Antibody recognition of a NifU family protein

A glycine with an isoleucine on either side lies in a strand at the very end of the target, a NifU family protein from Eubacteriales. Having no side chain, it leaves its main chain open to an approaching loop, and here that loop was CDR-H3 of an antibody Fv.

Target sequence: MTDKVSAVIERIRPLLQKEGKDLRLVDVNDQGIVLVRLEGDCKKCPVSAATLKLVVENLLTKEIEGINKVIGI

Starting Fv: VH: QVHLVQSGAEVKEPGSSVTVSCKASGGTFGNAYVSWVRQAPGQGLEWMGGIFPKDGMTTSAQRFQGRVTFTADESTTTVYMDLSSLRSDDTAVYYCARGPDDDDDDGSRIYSLYFESWGQGTLVTVSS VL: EIVMTQSPATLSLSSGERATLSCRASRSVNDLLAWYQQKPGQAPRLLIYDASNRATGFSARFAGSGSGTEFTLTISSLQSEDSAIYYCQQYKYFPPFTFGQGTKVEIK

Backbone model:
């Protein structure tokens, strides 16, 4: 599961990087919660909660069985 | 303002386990990352791991993996740290610490990583 | 993982003097750095977050500055209640979060 999650995240990263944002996979638990670390050059414009839900979480849940939520830290 | 109240001091035998509780009041506990940080006598601060109480997601420092478990009870706004296979160098004050409260209106999924609130600490003494 | 190095280990100054505490990160942590004050027998207390934002309840005598690898906590006009150990903490890299080893500030 972690390998599949990592692969999907790598496809999303270029889109974020165009805006000076990034994220990194930290872990996936047995309840389908995905923890990502929010990164980027822009100190005051991190990946938004809307982007996590509407882009990252939506794609992960559609492509990978058992994924339920994405949280950032 | 959120107050974190921890369970009382414990004296333990080597090889046993301890559970330390941390109860939050005054805020939304599940919207903050709660960490556990310990401090051996006369020493600095050491992060052990933590939990996202609403989601049940846990993280732990590598040196404690296999010995530490974090749980949460949202109904009582309490988190727990269980440390097993205790040894004398586990003698320390154990703090729970919580990031800033997420009081926004969108159910934020983004957590801050500095610790705005700290419990009073729980001394765990492992007899030698 | 990231090593946070604080200097000096102990800072002994007279009341009214300016205290300057340094914190160095082994890699850039941008401005994702906090400072904590810990008095004897007490839990740590958040003092500065995001390198320069003062936490509620601390006097403007406390100021944080720096970014990248070099950070400074300054206490203007040191007072007796400022005697404590001060820790820096980086939160760019996780896991683990890492703390500096502390700087003890004491009044002569």
């Amino acid at each position: 599961m972690t390998d599949k999650v990592s692969a999907v995240i790598e496809r999303i990263r270029p889109l974020l990087q165009k805006e000076g944002k990034d994220l990194r996979l930290v872990d996936v638990n047995d309840q389908g919660i995905v923890l990502v670390r929010l990164e980027g050059d822009c100190k005051k414009c991190p990946v938004s909660a809307a982007t996590l839900k509407l882009v990252v979480e939506n794609l992960l849940t559609k492509e990978i069985e058992g994924i339920n939520k994405v949280i950032g830290i | 303002q959120v107050h974190l109240v921890q369970s009382g001091a414990e004296v333990k035998e080597p090889g046993s386990s301890v559970t330390v509780s941390c109860k939050a009041s005054g805020g939304t506990f599940g919207n903050a990352y709660v960490s556990w940080v310990r401090q051996a006598p006369g020493q600095g601060l050491e992060w052990m791991g933590g939990i996202f109480p609403k989601d049940g997601m846990t993280t732990s420092a590598q040196r404690f993996q296999g010995r530490v478990t974090f749980t949460a009870d949202e109904s009582t706004t309490t988190v727990y740290m269980d440390l097993s296979s205790l040894r004398s160098d586990d003698t320390a004050v154990y703090y729970c610490a919580r990031g800033p409260d997420d009081d926004d209106d969108d159910g934020s999924r983004i957590y801050s990583l500095y610790f705005e609130s700290w419990g009073q600490g729980t001394l765990v003494t492992v007899s030698s | 993982e990231i090593v946070m190095t604080q200097s000096p280990a102990t800072l002994s100054l007279s009341s009214g003097e300016r205290a300057t505490l340094s914190c160095r990160a082994s890699r850039s942590v941008n401005d994702l750095l906090a400072w904590y004050q810990q008095k004897p027998g007490q839990a740590p207390r958040l003092l500065i977050y995001d390198a320069s934002n003062r936490a509620t309840g601390f006097s403007a005598r406390f100021a944080g500055s720096g970014s990248g690898t070099e950070f400074t906590l300054t206490i203007s006009s040191l007072q007796s209640e400022d005697s404590a150990i001060y820790y820096c903490q980086q939160y760019k890299y996780f896991p683990p979060f890492t703390f500096g080893q502390g700087t003890k500030v004491e009044i002569k």

Every structure and every change in binding described here came from a computational model, and none was measured. Antibody residues carry the prefix H: or L: and are numbered sequentially along each chain; residues without a prefix belong to the target.

At the outset, CDR-H3 formed main-chain hydrogen bonds with that glycine, Gly72. CDR-H2 covered the strand residues Ile33, Leu35 and Ile71, while the light chain met Arg37 and Lys43. Each step mutated the working design, the best obtained up to that point, and was compared with it.

In the first step, H:L113P conferred improved predicted binding. This CDR-H3 position touched Ile73 both as leucine and as proline, so the contacts did not explain the gain, although proline may have restrained the loop. The mutation was kept.

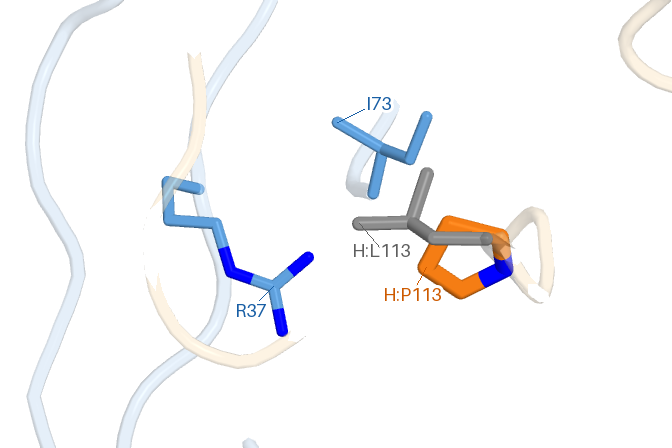
H:L113P near Arg37 and Ile73, with the old side chain in gray, the new one in orange and target residues in blue. These views use one predicted model apiece and draw its polar contacts as dashes; the text goes by what most predictions agree on, which may be fewer bonds.

With H:D55E + H:R109E + L:F97L, the antibody was predicted to bind more readily. H:Arg109 in CDR-H3 had formed a salt bridge with Glu57 but lay close to the like charges of Lys53 and Lys69. Glutamate paired with Lys69 instead and preserved the main-chain bond to Gly72. H:Glu55 in CDR-H2 maintained its predecessor's bridge to the same lysine, while L:Leu97 gave up a contact with Ile73. Relief of repulsion was a plausible cause, though not an isolated one. All three mutations were carried forward.

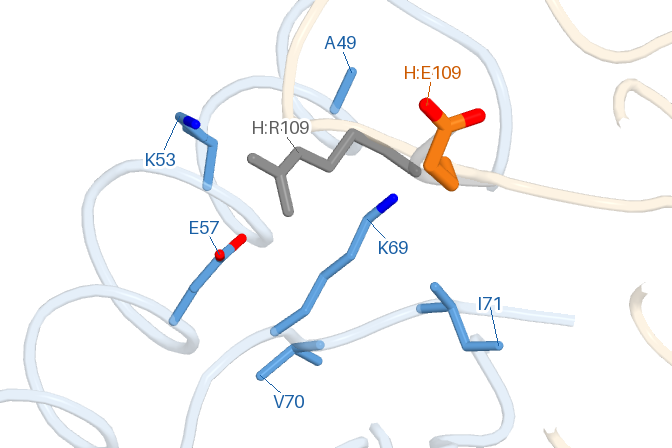
H:R109E with Ala49, Lys53, Glu57, Lys69, Val70 and Ile71.

The combination H:E55D + L:L32D + L:K92Y made a roughly equivalent binder in the model. L:Asp32 in CDR-L1 replaced a simple contact with Lys43 by salt bridges to Arg37 and Lys43. H:Asp55 still paired with Lys69, and position L:92 still bound Arg37 through its main chain. The added ion pairs brought no net benefit, perhaps because exposed charges are already well served by water. The working design stayed as it was.

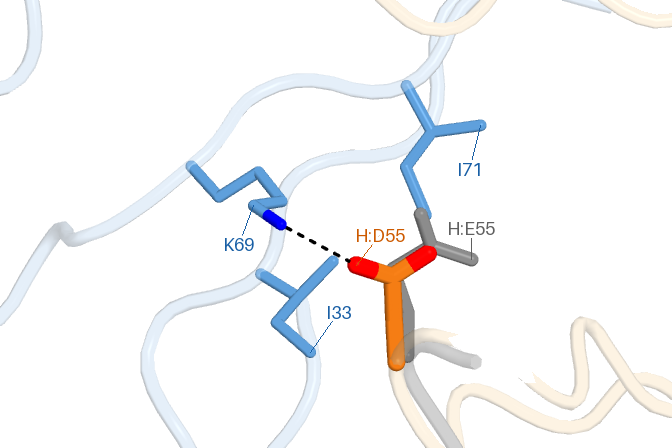
H:E55D with Ile33, Lys69 and Ile71.

Next came H:Y33F + H:M57R + H:Y111M, and predicted affinity fell sharply. The model could no longer place the antibody reliably, so only the former contacts could be read. H:Tyr33 in CDR-H1 had touched Ile73, H:Tyr111 had rested against Ile71 while bonding to Gly72, and H:Met57 had covered a patch including Ile33 and Leu35. A charged arginine might fit that patch poorly, but any of the three could have been responsible. The set was discarded.

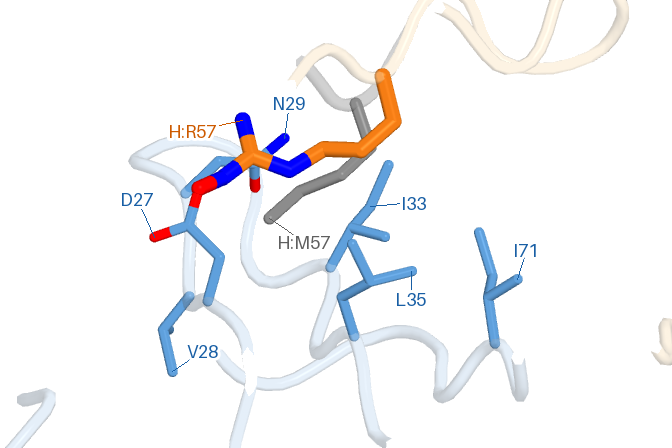
H:M57R with Asp27, Val28, Asn29, Ile33, Leu35 and Ile71.

Judged against the working design, H:M57F + H:S108I + L:K92Y improved computed binding. H:Phe57 laid a ring over most of the methionine's patch. In CDR-H3, H:Ser108 had offered only a hydrogen bond to the backbone of Ala49; isoleucine bonded to that residue through its own main chain and also reached Leu52, Lys53, Glu57 and Val70. L:Tyr92 in CDR-L3 added a hydrogen bond to Glu39. The extra buried surface probably outweighed small losses at Ile71 and Ile73, and all three were adopted.

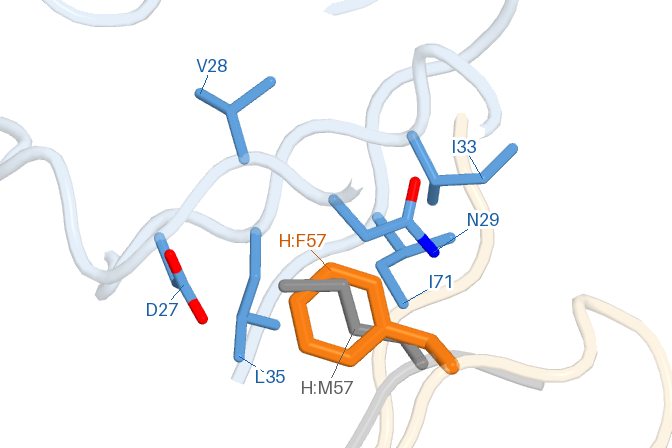
H:M57F with Asp27, Val28, Asn29, Ile33, Leu35 and Ile71.

Given L:P95W alone, the antibody was expected to bind less readily. The CDR-L3 proline had only grazed Val26. Tryptophan reached Leu35, but H:Phe57 lost Ile71 and L:Leu32 lost Lys43, suggesting that the large ring, or the removal of proline's constraint, disturbed the fit elsewhere. Proline was retained.

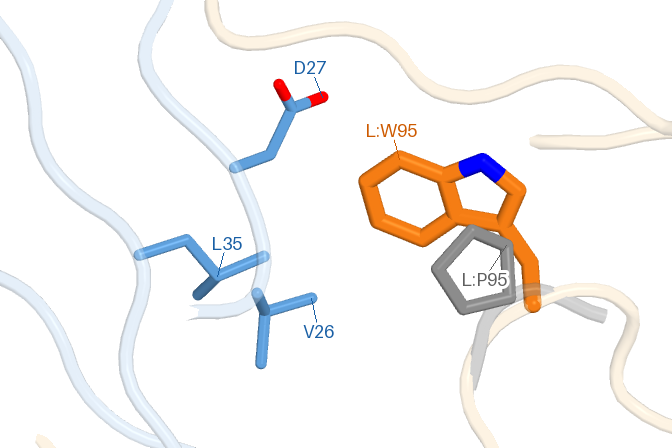
L:P95W with Val26, Asp27 and Leu35.

The mutations H:I110E + L:Y92K + L:F94L made a poorer binder by prediction. H:Ile110 in CDR-H3 had nestled against Leu38 and Ala49, whereas glutamate touched only Gly72, and the bond from H:Ile108 to Ala49 disappeared. L:Lys92 traded the Glu39 bond for a main-chain bond to Arg24, and L:Leu94 no longer reached Leu35. New contacts at Ile73 and Arg24 apparently did not make up for these losses, and the set was dropped.

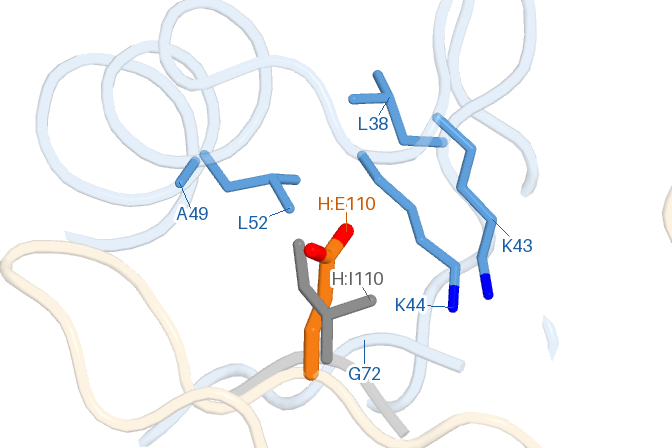
H:I110E with Leu38, Lys43, Lys44, Ala49, Leu52 and Gly72.

When the antibody was modified by H:Y111W + L:D50Q, its modelled affinity fell steeply. H:Trp111 held the main-chain bond to Gly72 but lost the tyrosine's contact with Ile71. H:Ile108 came away from Ala49 and Leu52, as though the larger ring had shifted CDR-H3. The change in CDR-L2 also removed a negative charge lying marginally against Lys44, so the cause remained uncertain. Neither mutation was kept.

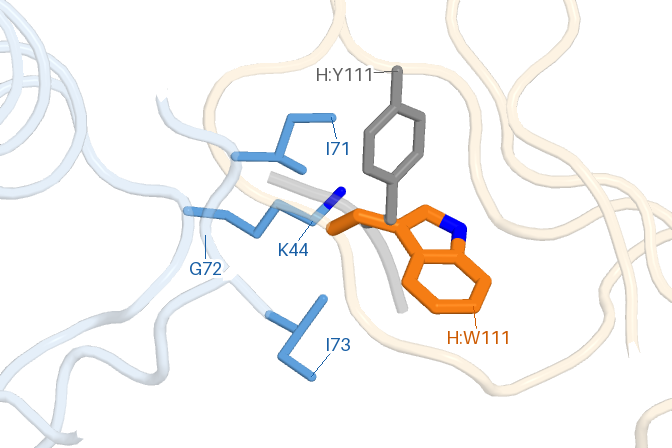
H:Y111W with Lys44, Ile71, Gly72 and Ile73.

The pair H:P113L + L:N30S conferred stronger predicted binding. H:Pro113 had by now drifted from Ile73, and restoring leucine recovered that contact. L:Ser30 in CDR-L1 gave up a faint touch on Lys43, and contacts from other residues to Leu35, Ile71 and Lys43 lapsed. Since proline had been favored earlier, either the preference at H:113 depended on its surroundings or the serine supplied the gain. Both entered the working design.

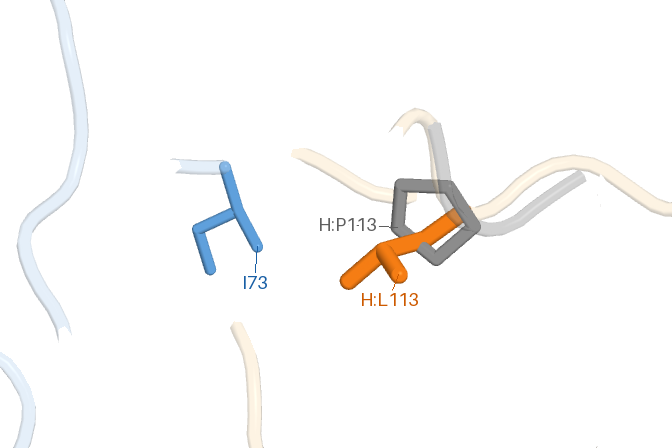
H:P113L beside Ile73.

Carrying H:K54L + H:E55D + L:L32D, the antibody bound less readily in the model. Position H:54 remained at the fringe of Lys69, and the shorter H:Asp55 kept its salt bridge but lost Ile33. L:Asp32 again paired with Arg37 and Lys43, while the main chain of L:Tyr92 released Arg37. One interaction with the arginine may simply have displaced another. The set was not retained.

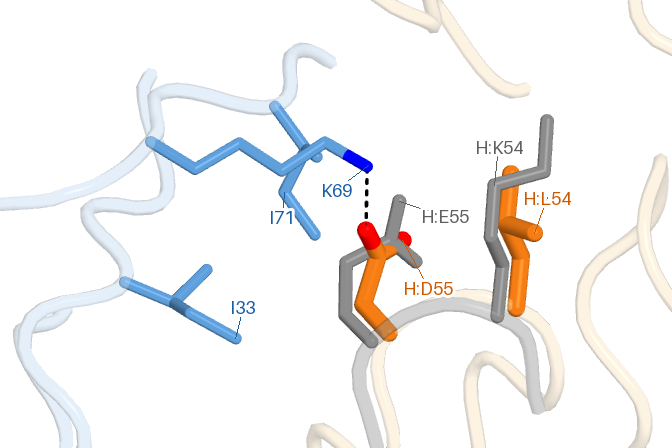
H:E55D and H:K54L with Ile33, Lys69 and Ile71.

Relative to the working design, H:E55D + H:G107D + L:P95W made a much poorer predicted binder. H:Gly107 had skimmed the helix at Ala49, Ala50 and Lys53. Aspartate there formed a salt bridge with Lys53, but H:Ile108 lost its bond to Ala49 and H:Ile110 left Leu38, consistent with a reseated loop. H:Asp55 again lacked Ile33, and L:Trp95 only brushed Val26. All three were set aside.

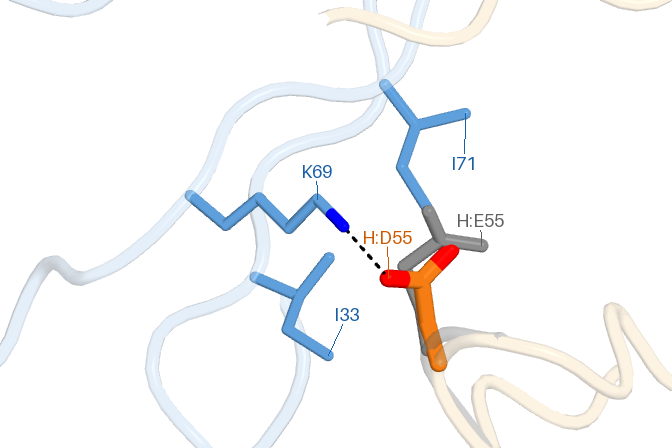
H:E55D with Ile33, Lys69 and Ile71.

With only H:E55D + L:P95W, computed affinity also fell steeply, so the aspartate at H:107 was not needed for a large loss. H:Asp55 once more kept Lys69 and lost Ile33. L:Trp95 reached Leu35 while its neighbor L:Phe94 lost that residue, which suggested competition for one surface. These modest changes did not fully account for the size of the fall. The pair was rejected.

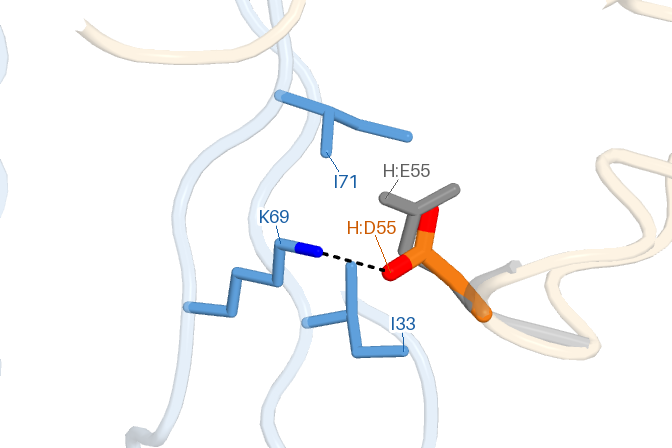
H:E55D with Ile33, Lys69 and Ile71.

The mutations H:F57N + H:I110T conferred greatly diminished predicted binding. H:Asn57 formed hydrogen bonds with Asp27 and Asn29 but left Ile33. H:Thr110 abandoned Leu38, Lys44 and Ala49 for a slight touch on Gly72, and the bond from H:Ile108 to Ala49 broke. Two hydrophobic side chains had become smaller and polar, and the new hydrogen bonds apparently could not repay the lost burial. Neither was carried forward.

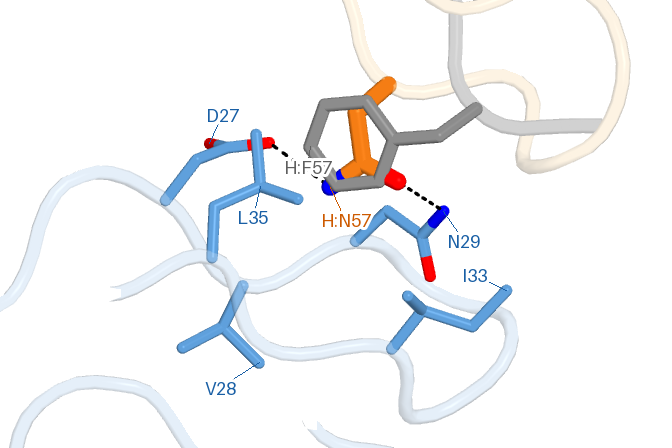
H:F57N with Asp27, Val28, Asn29, Ile33 and Leu35.

After H:E109Y + H:I110H, the antibody was predicted to bind less readily. H:Tyr109 lay against Lys69 and still bonded to Gly72, but could form no salt bridge. H:His110 left Leu38 and Ala49 for a spread of contacts, including Ile73 and a hydrogen bond to the backbone of Lys43. H:Ile108 lost its hold on Ala49 and Val70. The breadth of the new contacts seemed to matter less than their location, and the working design stood.

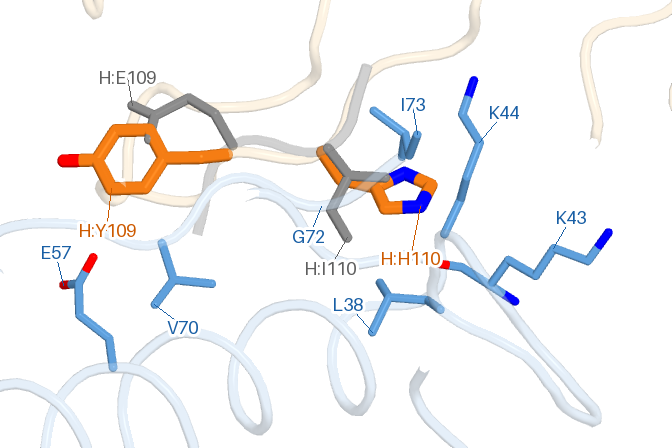
H:I110H and H:E109Y with Leu38, Lys43, Lys44, Glu57, Val70, Gly72 and Ile73.

The pair H:I110E + L:Y91H made a poorer binder in the model. L:His91 preserved the main-chain bond to Arg37. H:Glu110 again touched only Gly72, while H:Ile108 lost its bond to Ala49 and H:Ser112 its bond to Lys44. The recurrence of this pattern with different partner mutations pointed to H:110, where a carboxylate was probably ill suited to the nonpolar surface of Leu38 and Ala49. Both were discarded.

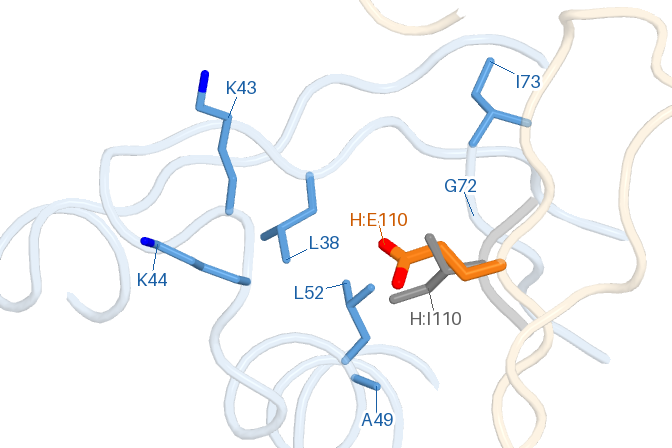
H:I110E with Leu38, Lys43, Lys44, Ala49, Leu52, Gly72 and Ile73.

Through H:K54L + H:E55D + H:G99A the heavy chain was modified again, and predicted affinity fell. H:Leu54 lost the lysine's marginal contact with Lys69, and position H:99 stayed clear of the target. H:Asp55 kept its salt bridge, this time losing Ile71. In the light chain, the bonds from L:Tyr91 to Arg37 and from L:Tyr92 to Glu39 vanished, a distant effect that the local contacts did not explain. None was kept.

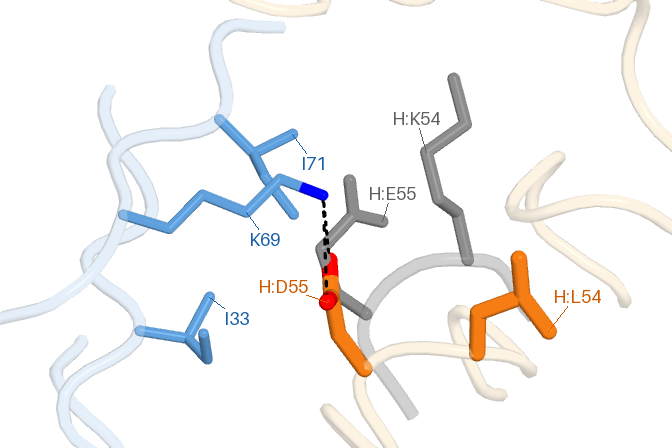
H:E55D and H:K54L with Ile33, Lys69 and Ile71.

Judged against the working design, H:F57I + H:Y111F + L:L32V greatly weakened computed binding. H:Ile57 gained Ile71 but no longer covered Asp27 or Leu35, suggesting that hydrophobicity without the right shape was insufficient. H:Phe111 reproduced the tyrosine's contacts, and L:Val32 remained peripheral. Hydrogen bonds from H:Ser112 to Lys44 and from L:Tyr91 to Arg37 were also lost. The penalty could not be assigned to one mutation, and all were dropped.

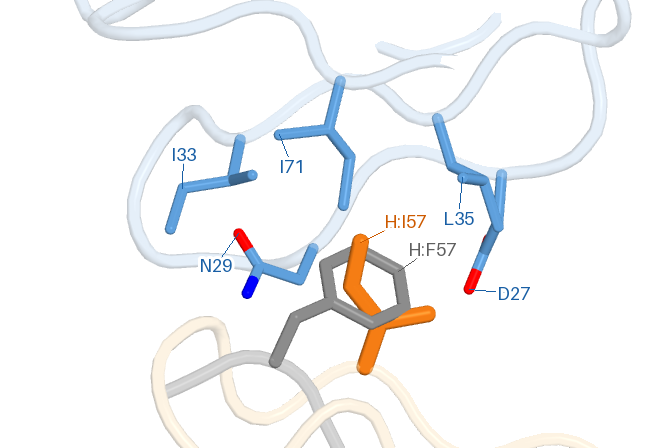
H:F57I with Asp27, Asn29, Ile33, Leu35 and Ile71.

With H:F57Y + H:G107P + L:L32E, the antibody was expected to bind less readily. H:Tyr57 covered the phenylalanine's patch and added Ile71 and a hydrogen bond to Asp27, while L:Glu32 bridged to Arg37 and Lys43. However, H:Glu55 lost Ile33 and its salt bridge to Lys69. H:Pro107 kept only a slight touch on Lys53, and the bond from H:Ile108 to Ala49 broke, possibly because the loop needed glycine's flexibility. The set was not adopted.

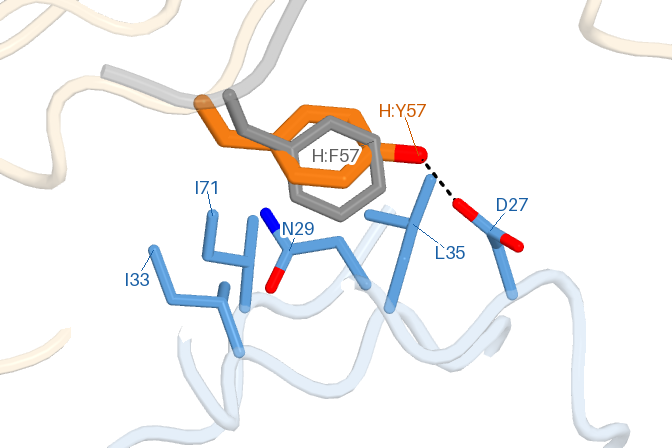
H:F57Y with Asp27, Asn29, Ile33, Leu35 and Ile71.

The best design overall was therefore the one obtained with H:P113L + L:N30S. It differed from the start by H:D55E + H:M57F + H:S108I + H:R109E + L:N30S + L:K92Y + L:F97L, had a confidently modelled interface, and was predicted to bind far better.

Final Fv: VH: QVHLVQSGAEVKEPGSSVTVSCKASGGTFGNAYVSWVRQAPGQGLEWMGGIFPKEGFTTSAQRFQGRVTFTADESTTTVYMDLSSLRSDDTAVYYCARGPDDDDDDGIEIYSLYFESWGQGTLVTVSS VL: EIVMTQSPATLSLSSGERATLSCRASRSVSDLLAWYQQKPGQAPRLLIYDASNRATGFSARFAGSGSGTEFTLTISSLQSEDSAIYYCQQYYYFPPLTFGQGTKVEIK

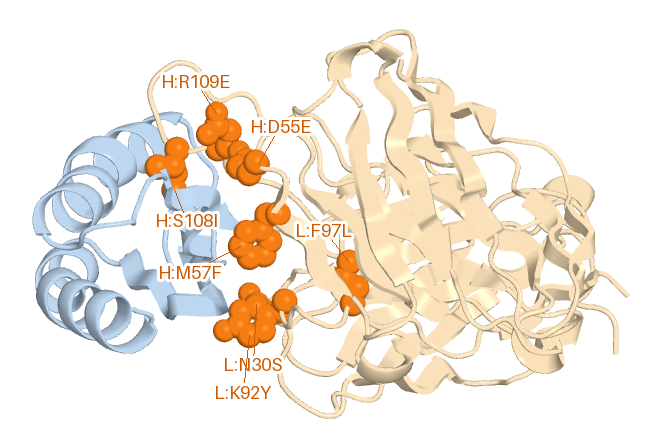
The final complex, with the target in pale blue, the antibody in pale orange and the side chains that differ from the start as orange spheres.

Taken together, the predictions favored a CDR-H3 fastened by its main chain to Gly72 and Ala49, with isoleucine at H:108 against Leu52 and Val70, isoleucine at H:110 against Leu38 and Ala49, and tyrosine at H:111 against Ile71. They favored glutamates at H:55 and H:109 around Lys69, and phenylalanine at H:57 over Ile33 and Leu35. Ile73 was met by nonpolar side chains at H:52, H:113 and L:94. The light chain completed the site with main-chain bonds to Arg37, a salt bridge from L:Asp31 to Lys43 and a hydrogen bond from L:Tyr92 to Glu39. Most of these preferences were inferred from mutations made in groups.

The predictions disfavored tryptophan at L:95 and combinations that put polar residues at H:110 or replaced H:Phe57, H:Gly107 or H:Tyr111. Sets that shortened H:Glu55 to aspartate or placed an acid at L:32 never improved on the working design. Above all, extra salt bridges and hydrogen bonds brought no predicted gain when they came at the cost of nonpolar packing or of the main-chain bond to Ala49.